The target is a type II toxin-antitoxin system HicA family toxin from a Planctomycetota bacterium.

Target sequence: MSKGRGIPSLKLRSILKVLTAAGFIPLRTRGSHTFFHHPDCRRLTVSLHPSAEAGPPIVKKIIRDAGLTEAQFLELL

Starting nanobody (VHH) sequence, numbered sequentially along the chain: QVQLQESGGGLVQAGSSLRLACAATGSDYEILITGWYRQAPGKQRGMVAIITNSGKALYADSVKGRFTISRDNAKNTVYLQMNSLKPEDTATYYCHAFMLGKSDDSDDFEVYWGQGTQVTVSS

Backbone model:
């Protein structure tokens, strides 16, 4: 069983690309908050400045909130 | 300044086809056109079709099998081919995009909507 399978720290740019590849579309921004909608009615808010990195715990929360597995997320990266 | 240019709407009879196009201009930024939304009178804006950077497409159930979204990377243009149009497809269609800064030191991230193009399908 592999440990540290590599949820990396990521910049918002990379997170946006994965979320849009998974069907989450950023519809509006307000300050550091980006609001995503999915066609299947899922919704997600990510709170990051554009230049900031999210560490692994924050990235893992975003993955969970998006309804993805970590493997699915990594495949879209 | 980023500009989204939409074209291809019009008035057609049911069963007809239309092709919408959305192109981005704005040379200093990476612009990702993600797809099309539509809004009928008295309704909220809803997703029609989205396309990813890799060309993967997602569709609203009401348009699956009739509409096809595609991307021409050379022209930075996204197309929506709308076949077998129905009166319930009548709406203003809006192109959606977001802008990513050219470098990591940029704070520029913005959501863009086109001005809207009218599609009217008569029975």
């Amino acid at each position: 069983m592999s440990k540290g399978r590599g949820i990396p720290s990521l910049k918002l740019r990379s997170i946006l690309k994965v979320l849009t590849a998974a069907g989450f579309i950023p519809l509006r921004t307000r300050g550091s908050h980006t609001f995503f909608h999915h066609p299947d009615c899922r919704r997600l808010t990510v709170s990051l400045h554009p230049s900031a990195e999210a560490g692994p715990p924050i990235v893992k929360k975003i993955i969970r909130d998006a309804g993805l597995t970590e493997a699915q997320f990594l495949e879209l990266l | 300044q980023v500009q989204l240019q939409e074209s291809g709407g019009g008035l057609v009879q049911a069963g007809s086809s239309l092709r919408l196009a959305c192109a981005a201009t704005g040379s200093d930024y990476e612009i990702l056109i993600t797809g099309w939304y539509r809004q009928a009178p008295g309704k909220q804006r809803g997703m029609v079709a989205i396309i990813t950077n890799s060309g993967k497409a997602l569709y609203a159930d009401s348009v699956k099998g009739r509409f096809t979204i595609s991307r021409d990377n050379a022209k930075n243009t996204v197309y929506l081919q709308m076949n077998s149009l129905k009166p319930e497809d009548t709406a203003t269609y809006y192109c959606h995009a977001f802008m990513l800064g050219k470098s990591d030191d940029s704070d520029d991230f913005e959501v863009y909507w086109g001005q809207g193009t009218q599609v009217t399908v008569s029975s």

All structures and binding changes described here are computational predictions, and none has been measured.

Trial 1 introduces S103D/D107S into CDR3 of the starting nanobody, which has no reliable placement on the target and hence no assignable contacts. Predicted binding is essentially unchanged. Relocating the negative charge within the loop leaves the placement uncertain, and the starting sequence remains the working design.

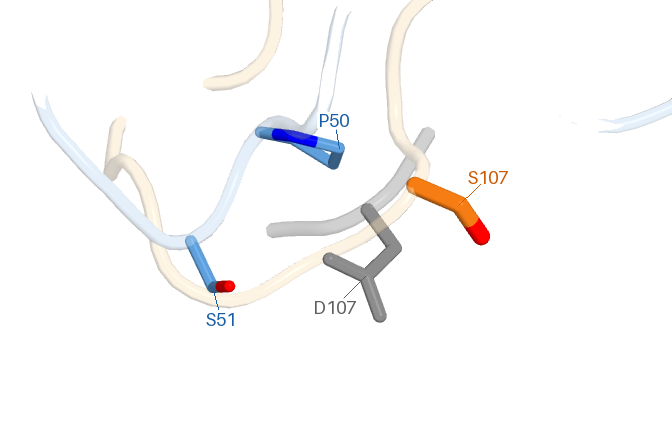
D107S near target Pro50 and Ser51, with the old side chain in gray, the new one in orange and target residues in blue. Here and below, any dashes link polar atoms that lie close in one sampled model; some don't hold up in repeat predictions, and the text doesn't count them.

Trial 2 combines T52S/G101A, in CDR2 and CDR3, again at positions without defined partners. The variant ranks about the same. Removing one methyl group and adding another does not settle the nanobody on the target, and neither substitution is kept.

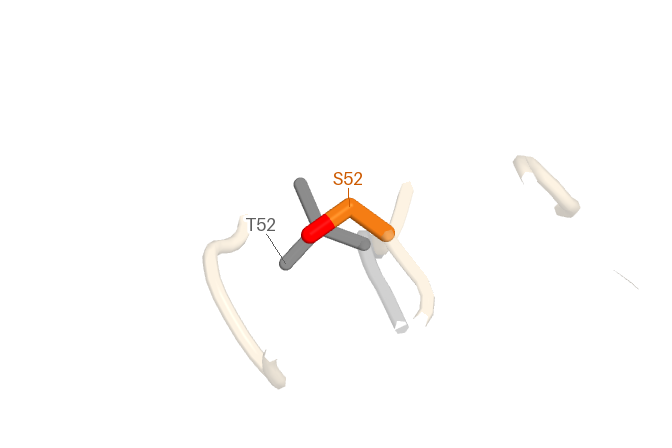
T52S, with the earlier binder superimposed on the variant and no target residue near enough to draw.

Trial 3 makes N53S/S54V at neighboring CDR2 positions, whose contacts are likewise undefined. The pair is predicted to strengthen binding and enters the working design. The nanobody now adopts a defined placement, although neither new residue touches the target consistently. Direct contacts therefore do not explain the gain, which may reflect a change in loop shape.

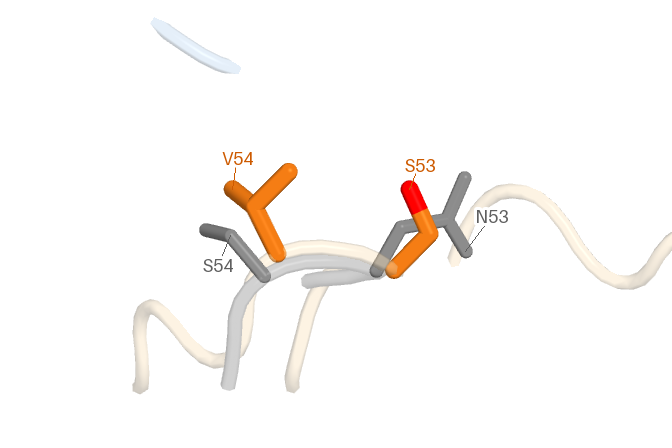
N53S/S54V, with the earlier binder superimposed on the variant and no target residue within drawing range.

Trial 4 applies L100E/D107E/F109K to CDR3, where Leu100 lies against target Arg13, Asp107 against target Ser51, and Phe109 against target Leu12 and Leu16. Predicted binding is greatly reduced, and the variant is discarded. It can no longer be placed reliably. Exchanging two hydrophobic side chains for charged ones probably removes needed packing, though the three effects cannot be separated.

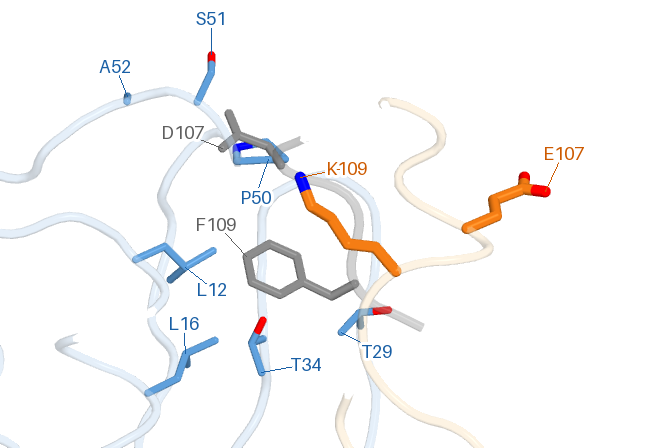
F109K and D107E among target residues including Leu12, Leu16, Pro50 and Ser51.

Trial 5 tests G101K/V111Q in CDR3. The Gly101 backbone hydrogen-bonds to target Arg13, while Val111 contacts target Leu27 and Arg28. The substitutions are predicted to be harmless, but bring no clear gain and are not retained. Lys101 loses the bond and binder Ile33 leaves target Pro26, whereas Gln111 bonds to the backbone of target Leu27. Binder Thr52, Val54 and Leu58 also reach target Thr20, Ala21 and Gly23, respectively, so gains and losses may cancel.

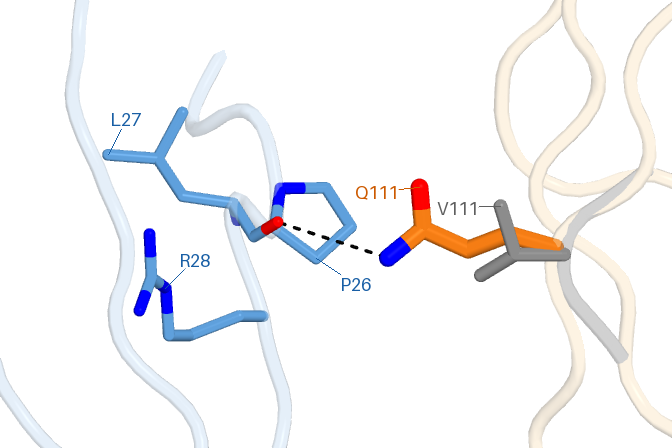
V111Q beside target Pro26, Leu27 and Arg28, with the earlier binder superimposed on the variant.

In trial 6, I33M/D107M replaces a CDR1 isoleucine resting on target Thr20 and Pro26 and the CDR3 aspartate beside target Ser51. This variant ranks lower and is dropped. Met33 touches target Thr20, Gly23 and Ile25, Met107 meets target Arg13, and binder Gly101 loses its hydrogen bond. Because that loss is tolerated in trial 5, likelier costs are a more flexible side chain at position 33 or the removal of negative charge near the arginine.

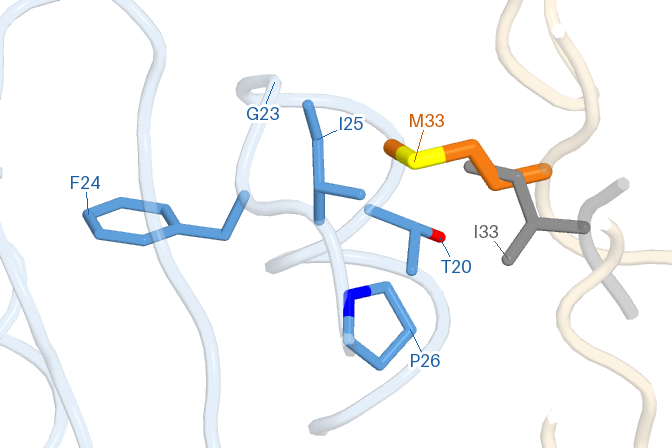
I33M with target Thr20, Gly23, Phe24, Ile25 and Pro26.

Trial 7 pairs T34D/L100I. Thr34 in CDR1 has no persistent partner, and Leu100 in CDR3 contacts target Arg13. The pair is predicted to weaken binding and is set aside. Asp34 lies against target Ile25, Ile100 only grazes the arginine, and binder Ile33 loses target Thr20 and Pro26. A carboxylate beside a nonpolar side chain is plausibly costly, as is a poorer fit of the β-branched isoleucine.

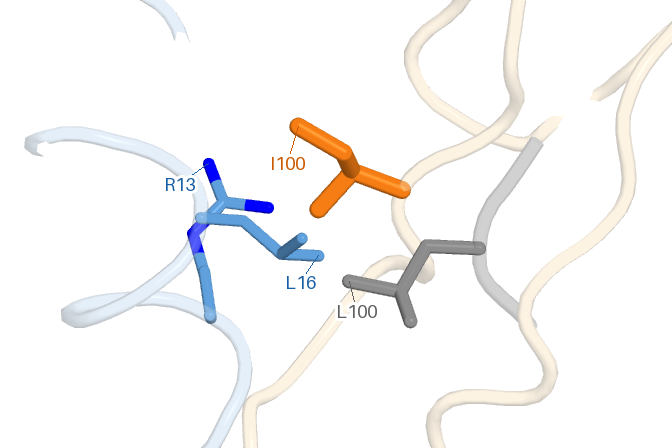
L100I next to target Arg13 and Leu16.

Trial 8, F98P/F109N, replaces two CDR3 rings: Phe98 on target Leu16 and Pro26, and Phe109 on target Leu12 and Leu16. The result ranks far lower, so the working design stands. No dependable binding arrangement remains. The likely cause is lost cover over this hydrophobic patch, and proline may also distort the base of the loop.

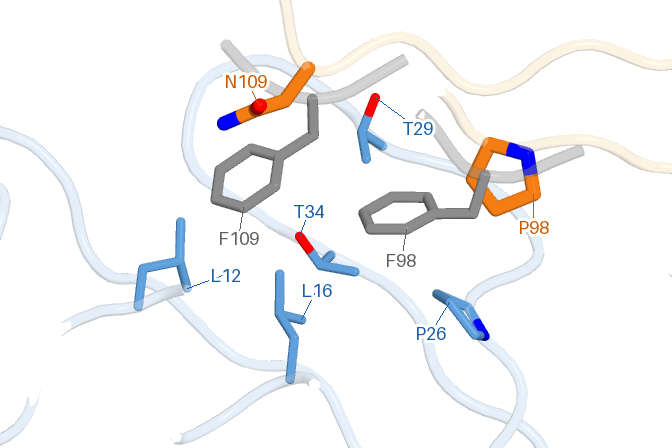
F98P/F109N superimposed on the earlier complex, with target Leu12, Leu16, Pro26, Thr29 and Thr34.

Trial 9 introduces E30P/G101R. Glu30 in CDR1 makes no lasting contact, and the binder's Gly101 backbone bonds to target Arg13. Predicted binding is about the same, and the pair is not carried forward. Neither new residue engages the target steadily, while binder Leu100 gains target Pro50. The hydrogen bond at position 101 again appears dispensable.

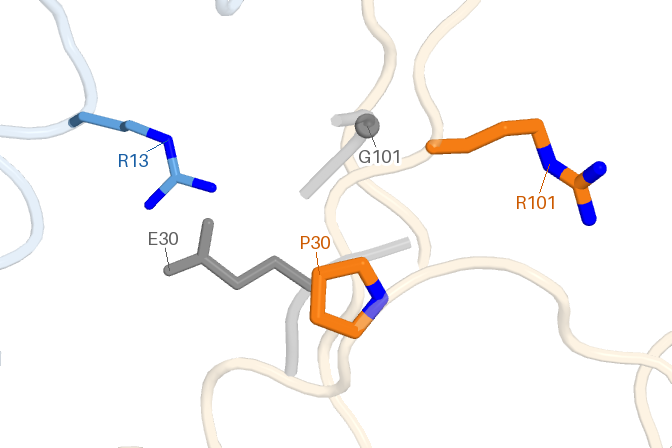
E30P/G101R with target Arg13.

Trial 10 makes E30Y/F98L/S103D. In the binder, Glu30 has no regular partner, Phe98 touches target Leu16 and Pro26, and Ser103 brushes target Arg13. Predicted binding is greatly improved, and this becomes the working design. Tyr30 lies against target Lys17, Leu98 keeps the Pro26 contact, and the Asp103 backbone bonds to Arg13. CDR2 also engages, with Thr52 bonding to the backbone of target Ala21, Val54 touching that alanine and Leu58 reaching target Gly23. These additions, perhaps aided by negative charge near the arginine, seem to outweigh some lost packing elsewhere, but no single substitution can be credited.

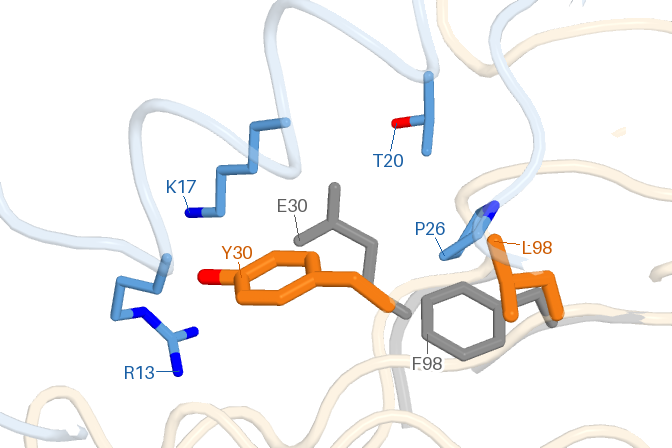
F98L and E30Y with target Arg13, Lys17, Thr20 and Pro26, the earlier binder superimposed on the variant.

Trial 11 applies I50D/D103Y/S106N. Ile50 in CDR2 rests on target Ile25, and the backbones of binder Asp103 and Ser106 bond to target Arg13. The combination is predicted to be very harmful and is rejected. Asn106 preserves its bond, but Tyr103 disengages, Asp50 scarcely reaches Ile25, and binder Thr52 loses its bond to target Ala21. Charge at a nonpolar contact, loss of the aspartate near the arginine, or both may be responsible.

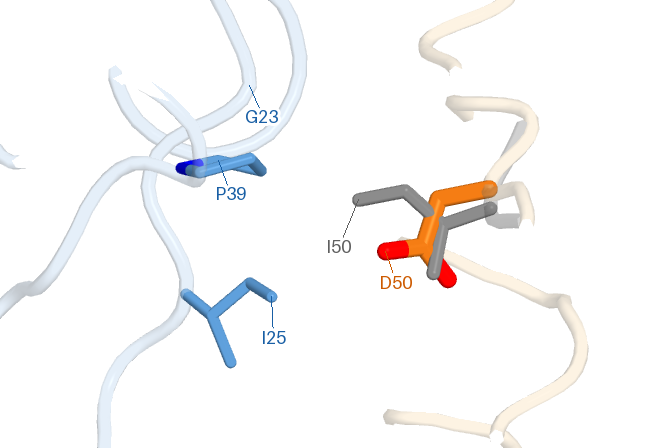
I50D with target Gly23, Ile25 and Pro39.

Trial 12, I50W/D103E, again replaces the isoleucine on target Ile25 and the aspartate bonded to target Arg13. It ranks far below the working design and is not kept. Trp50 contacts target Ile25 and Pro39, while Glu103 only skims the arginine. The nanobody shifts, bringing its Tyr37 and His96 onto the target strand at Ile25 to Leu27 and costing CDR1 its contacts with target Lys17 and Thr20. Tryptophan may be too bulky here, and retaining the charge at position 103 does not suffice to retain the bond.

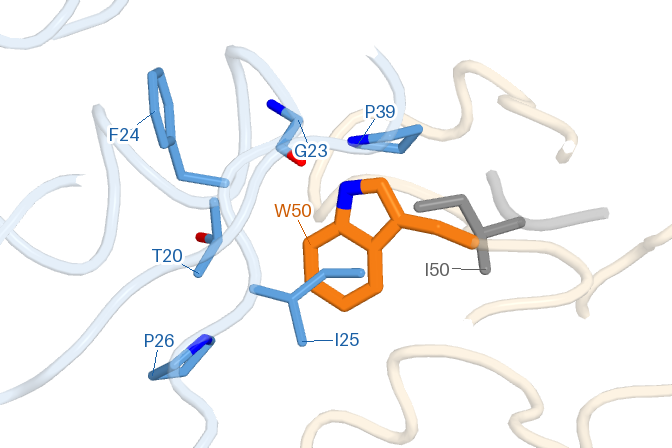
I50W among target residues including Thr20, Ile25, Pro26 and Pro39.

Trial 13 tests G101W/D107F. Binder Gly101 bonds to target Arg13, and binder Asp107 touches target Leu12 and bonds to the backbones of target Arg13 and Ser51. Predicted binding is reduced, leaving the working design in place. Trp101 keeps the backbone bond. Phe107 spreads over target Leu12, Leu16, Thr34 and Pro50, but forfeits the aspartate's bonds, and binder Phe109 loses Leu16. The new ring may compete with Phe109 for the same surface.

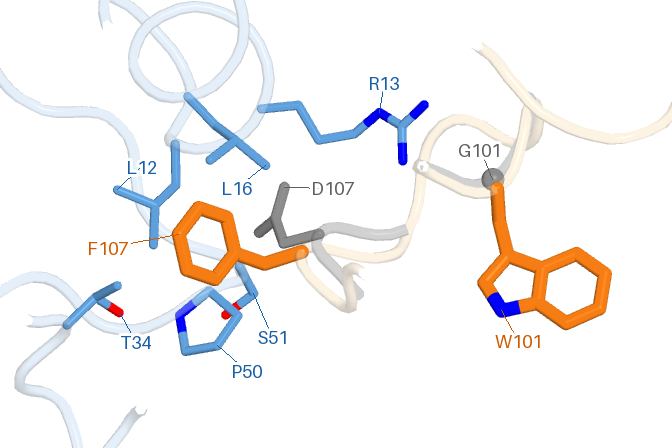
G101W/D107F with target Leu12, Arg13, Leu16, Thr34, Pro50 and Ser51.

Trial 14 places T52N/K56R in CDR2. Thr52 fits against target Thr20 and Ala21 and bonds to the latter's backbone, while Lys56 lightly touches target Ala21 and Ala22. The pair is predicted to weaken binding sharply and is discarded. The nanobody's position becomes uncertain. Threonine's closer involvement makes its replacement the likelier cause, although the substitutions are not tested separately.

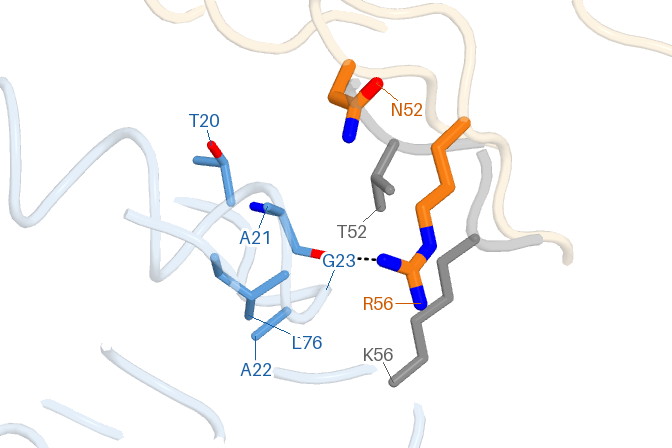
T52N/K56R with target Thr20, Ala21, Ala22, Gly23 and Leu76.

Trial 15 introduces L58I/F109W. Binder Leu58 contacts target Gly23, His38 and Pro39, and binder Phe109 contacts target Leu16 and Pro26. The variant ranks higher and becomes the working design. Ile58 retains only Pro39, whereas Trp109 keeps both partners and extends to target Leu27 and Arg28. Binder Leu98 gains target Thr20, binder Tyr30 leaves target Lys17, and binder Asp107 trades its bond to target Arg13 for packing. The larger indole probably helps by covering more of the target strand.

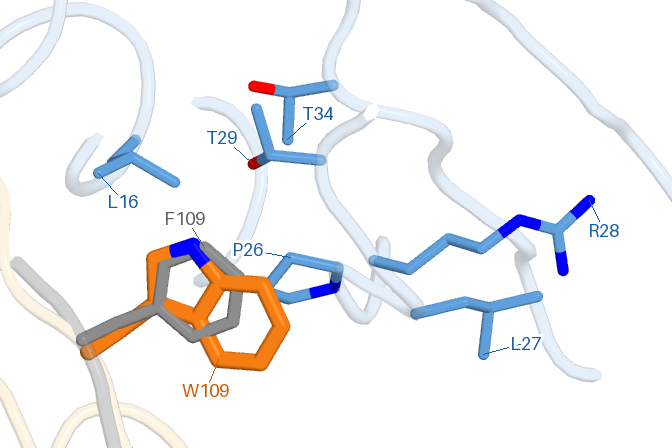
F109W with target Leu16, Pro26, Leu27, Arg28, Thr29 and Thr34.

Trial 16, K102N/W109F, alters a CDR3 lysine that grazes target Arg13 and the tryptophan spanning target Leu16 and Pro26 to Arg28. The pair is predicted to be harmful and is not adopted. Asn102 remains peripheral, Phe109 misses Leu27 and Arg28, and binder Leu98 loses target Thr20, although CDR1 regains target Lys17. Taken with trial 15, this suggests that tryptophan's reach matters, even if a contribution from K102N cannot be excluded.

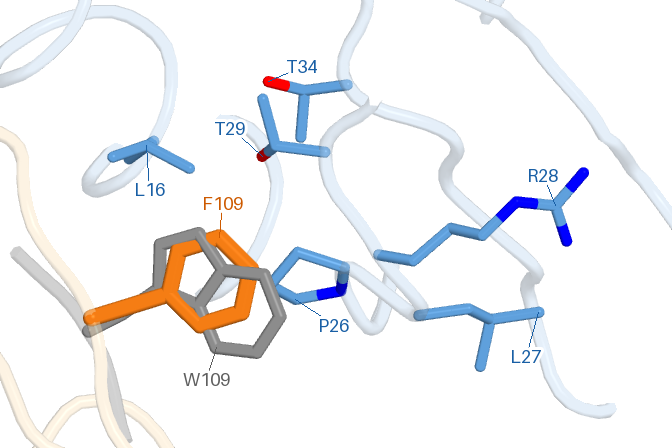
W109F with target Leu16, Pro26, Leu27, Arg28, Thr29 and Thr34.

Trial 17 makes V54L/D105Y. Val54 in CDR2 touches target Ala21 and Leu76, while Asp105 in CDR3 has no stable contact. The variant ranks lower and is set aside. Leu54 keeps only Ala21, and Tyr105 finds no partner. Binder Thr52, Asp107 and Trp109 lose target Thr20, Arg13 and Leu27, respectively. The longer leucine may fit less snugly, or removing the aspartate may alter the shape or electrostatics of CDR3.

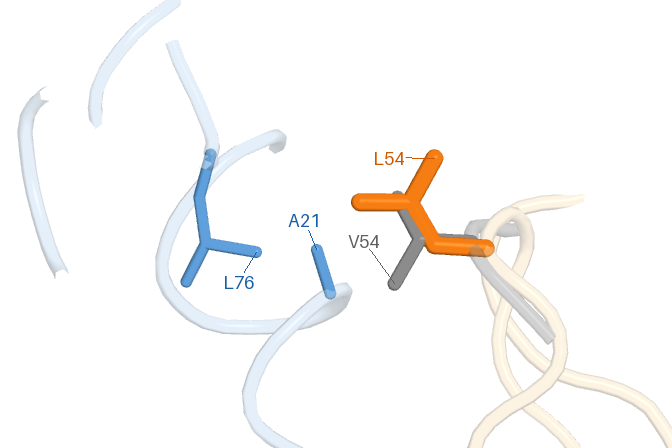
V54L with target Ala21 and Leu76.

The best design overall is that of trial 15, carrying E30Y/N53S/S54V/L58I/F98L/S103D/F109W. It ranks far higher than the start, and its interface is predicted with confidence.

Final sequence: QVQLQESGGGLVQAGSSLRLACAATGSDYYILITGWYRQAPGKQRGMVAIITSVGKAIYADSVKGRFTISRDNAKNTVYLQMNSLKPEDTATYYCHALMLGKDDDSDDWEVYWGQGTQVTVSS

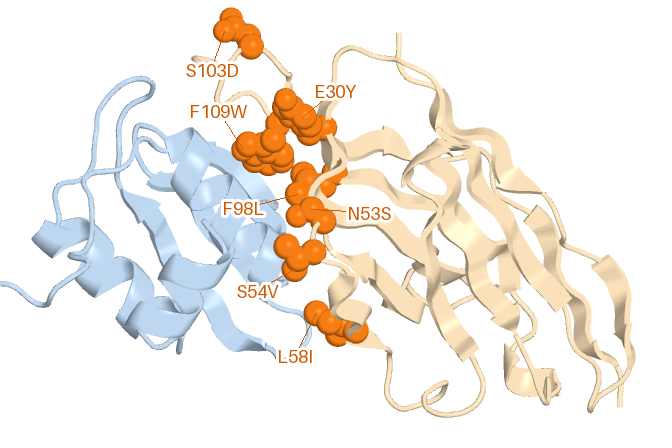
The whole final complex, with the target in pale blue, the binder in pale orange and side chains that differ from the start as orange spheres.

The predictions favor a binder whose CDR3 lays hydrophobic side chains across the target's helix and adjacent strand. Binder Trp109 bridges target Leu16 and Pro26 to Arg28, binder Leu98 covers target Thr20 and Pro26, and binder Leu100 lies along target Arg13, Leu16 and Lys17. Target Arg13 is the polar focus, bonded by the binder backbone at positions 101, 103 and 106. Aspartate appears preferred at binder positions 103 and 107, whereas position 101 tolerates lysine or arginine in an earlier working design.

Elsewhere, compact side chains are favored. Binder Leu32 and Ile33 meet target Thr20, binder Thr52 and Val54 fit around target Ala21, and binder Met47 and Ile58 rest on target Pro39. Although every trial combines substitutions, the predictions argue against polar residues or proline in place of the CDR3 hydrophobic contacts, against charge or great bulk facing target Ile25, and against giving up the CDR3 aspartates merely to add nonpolar surface.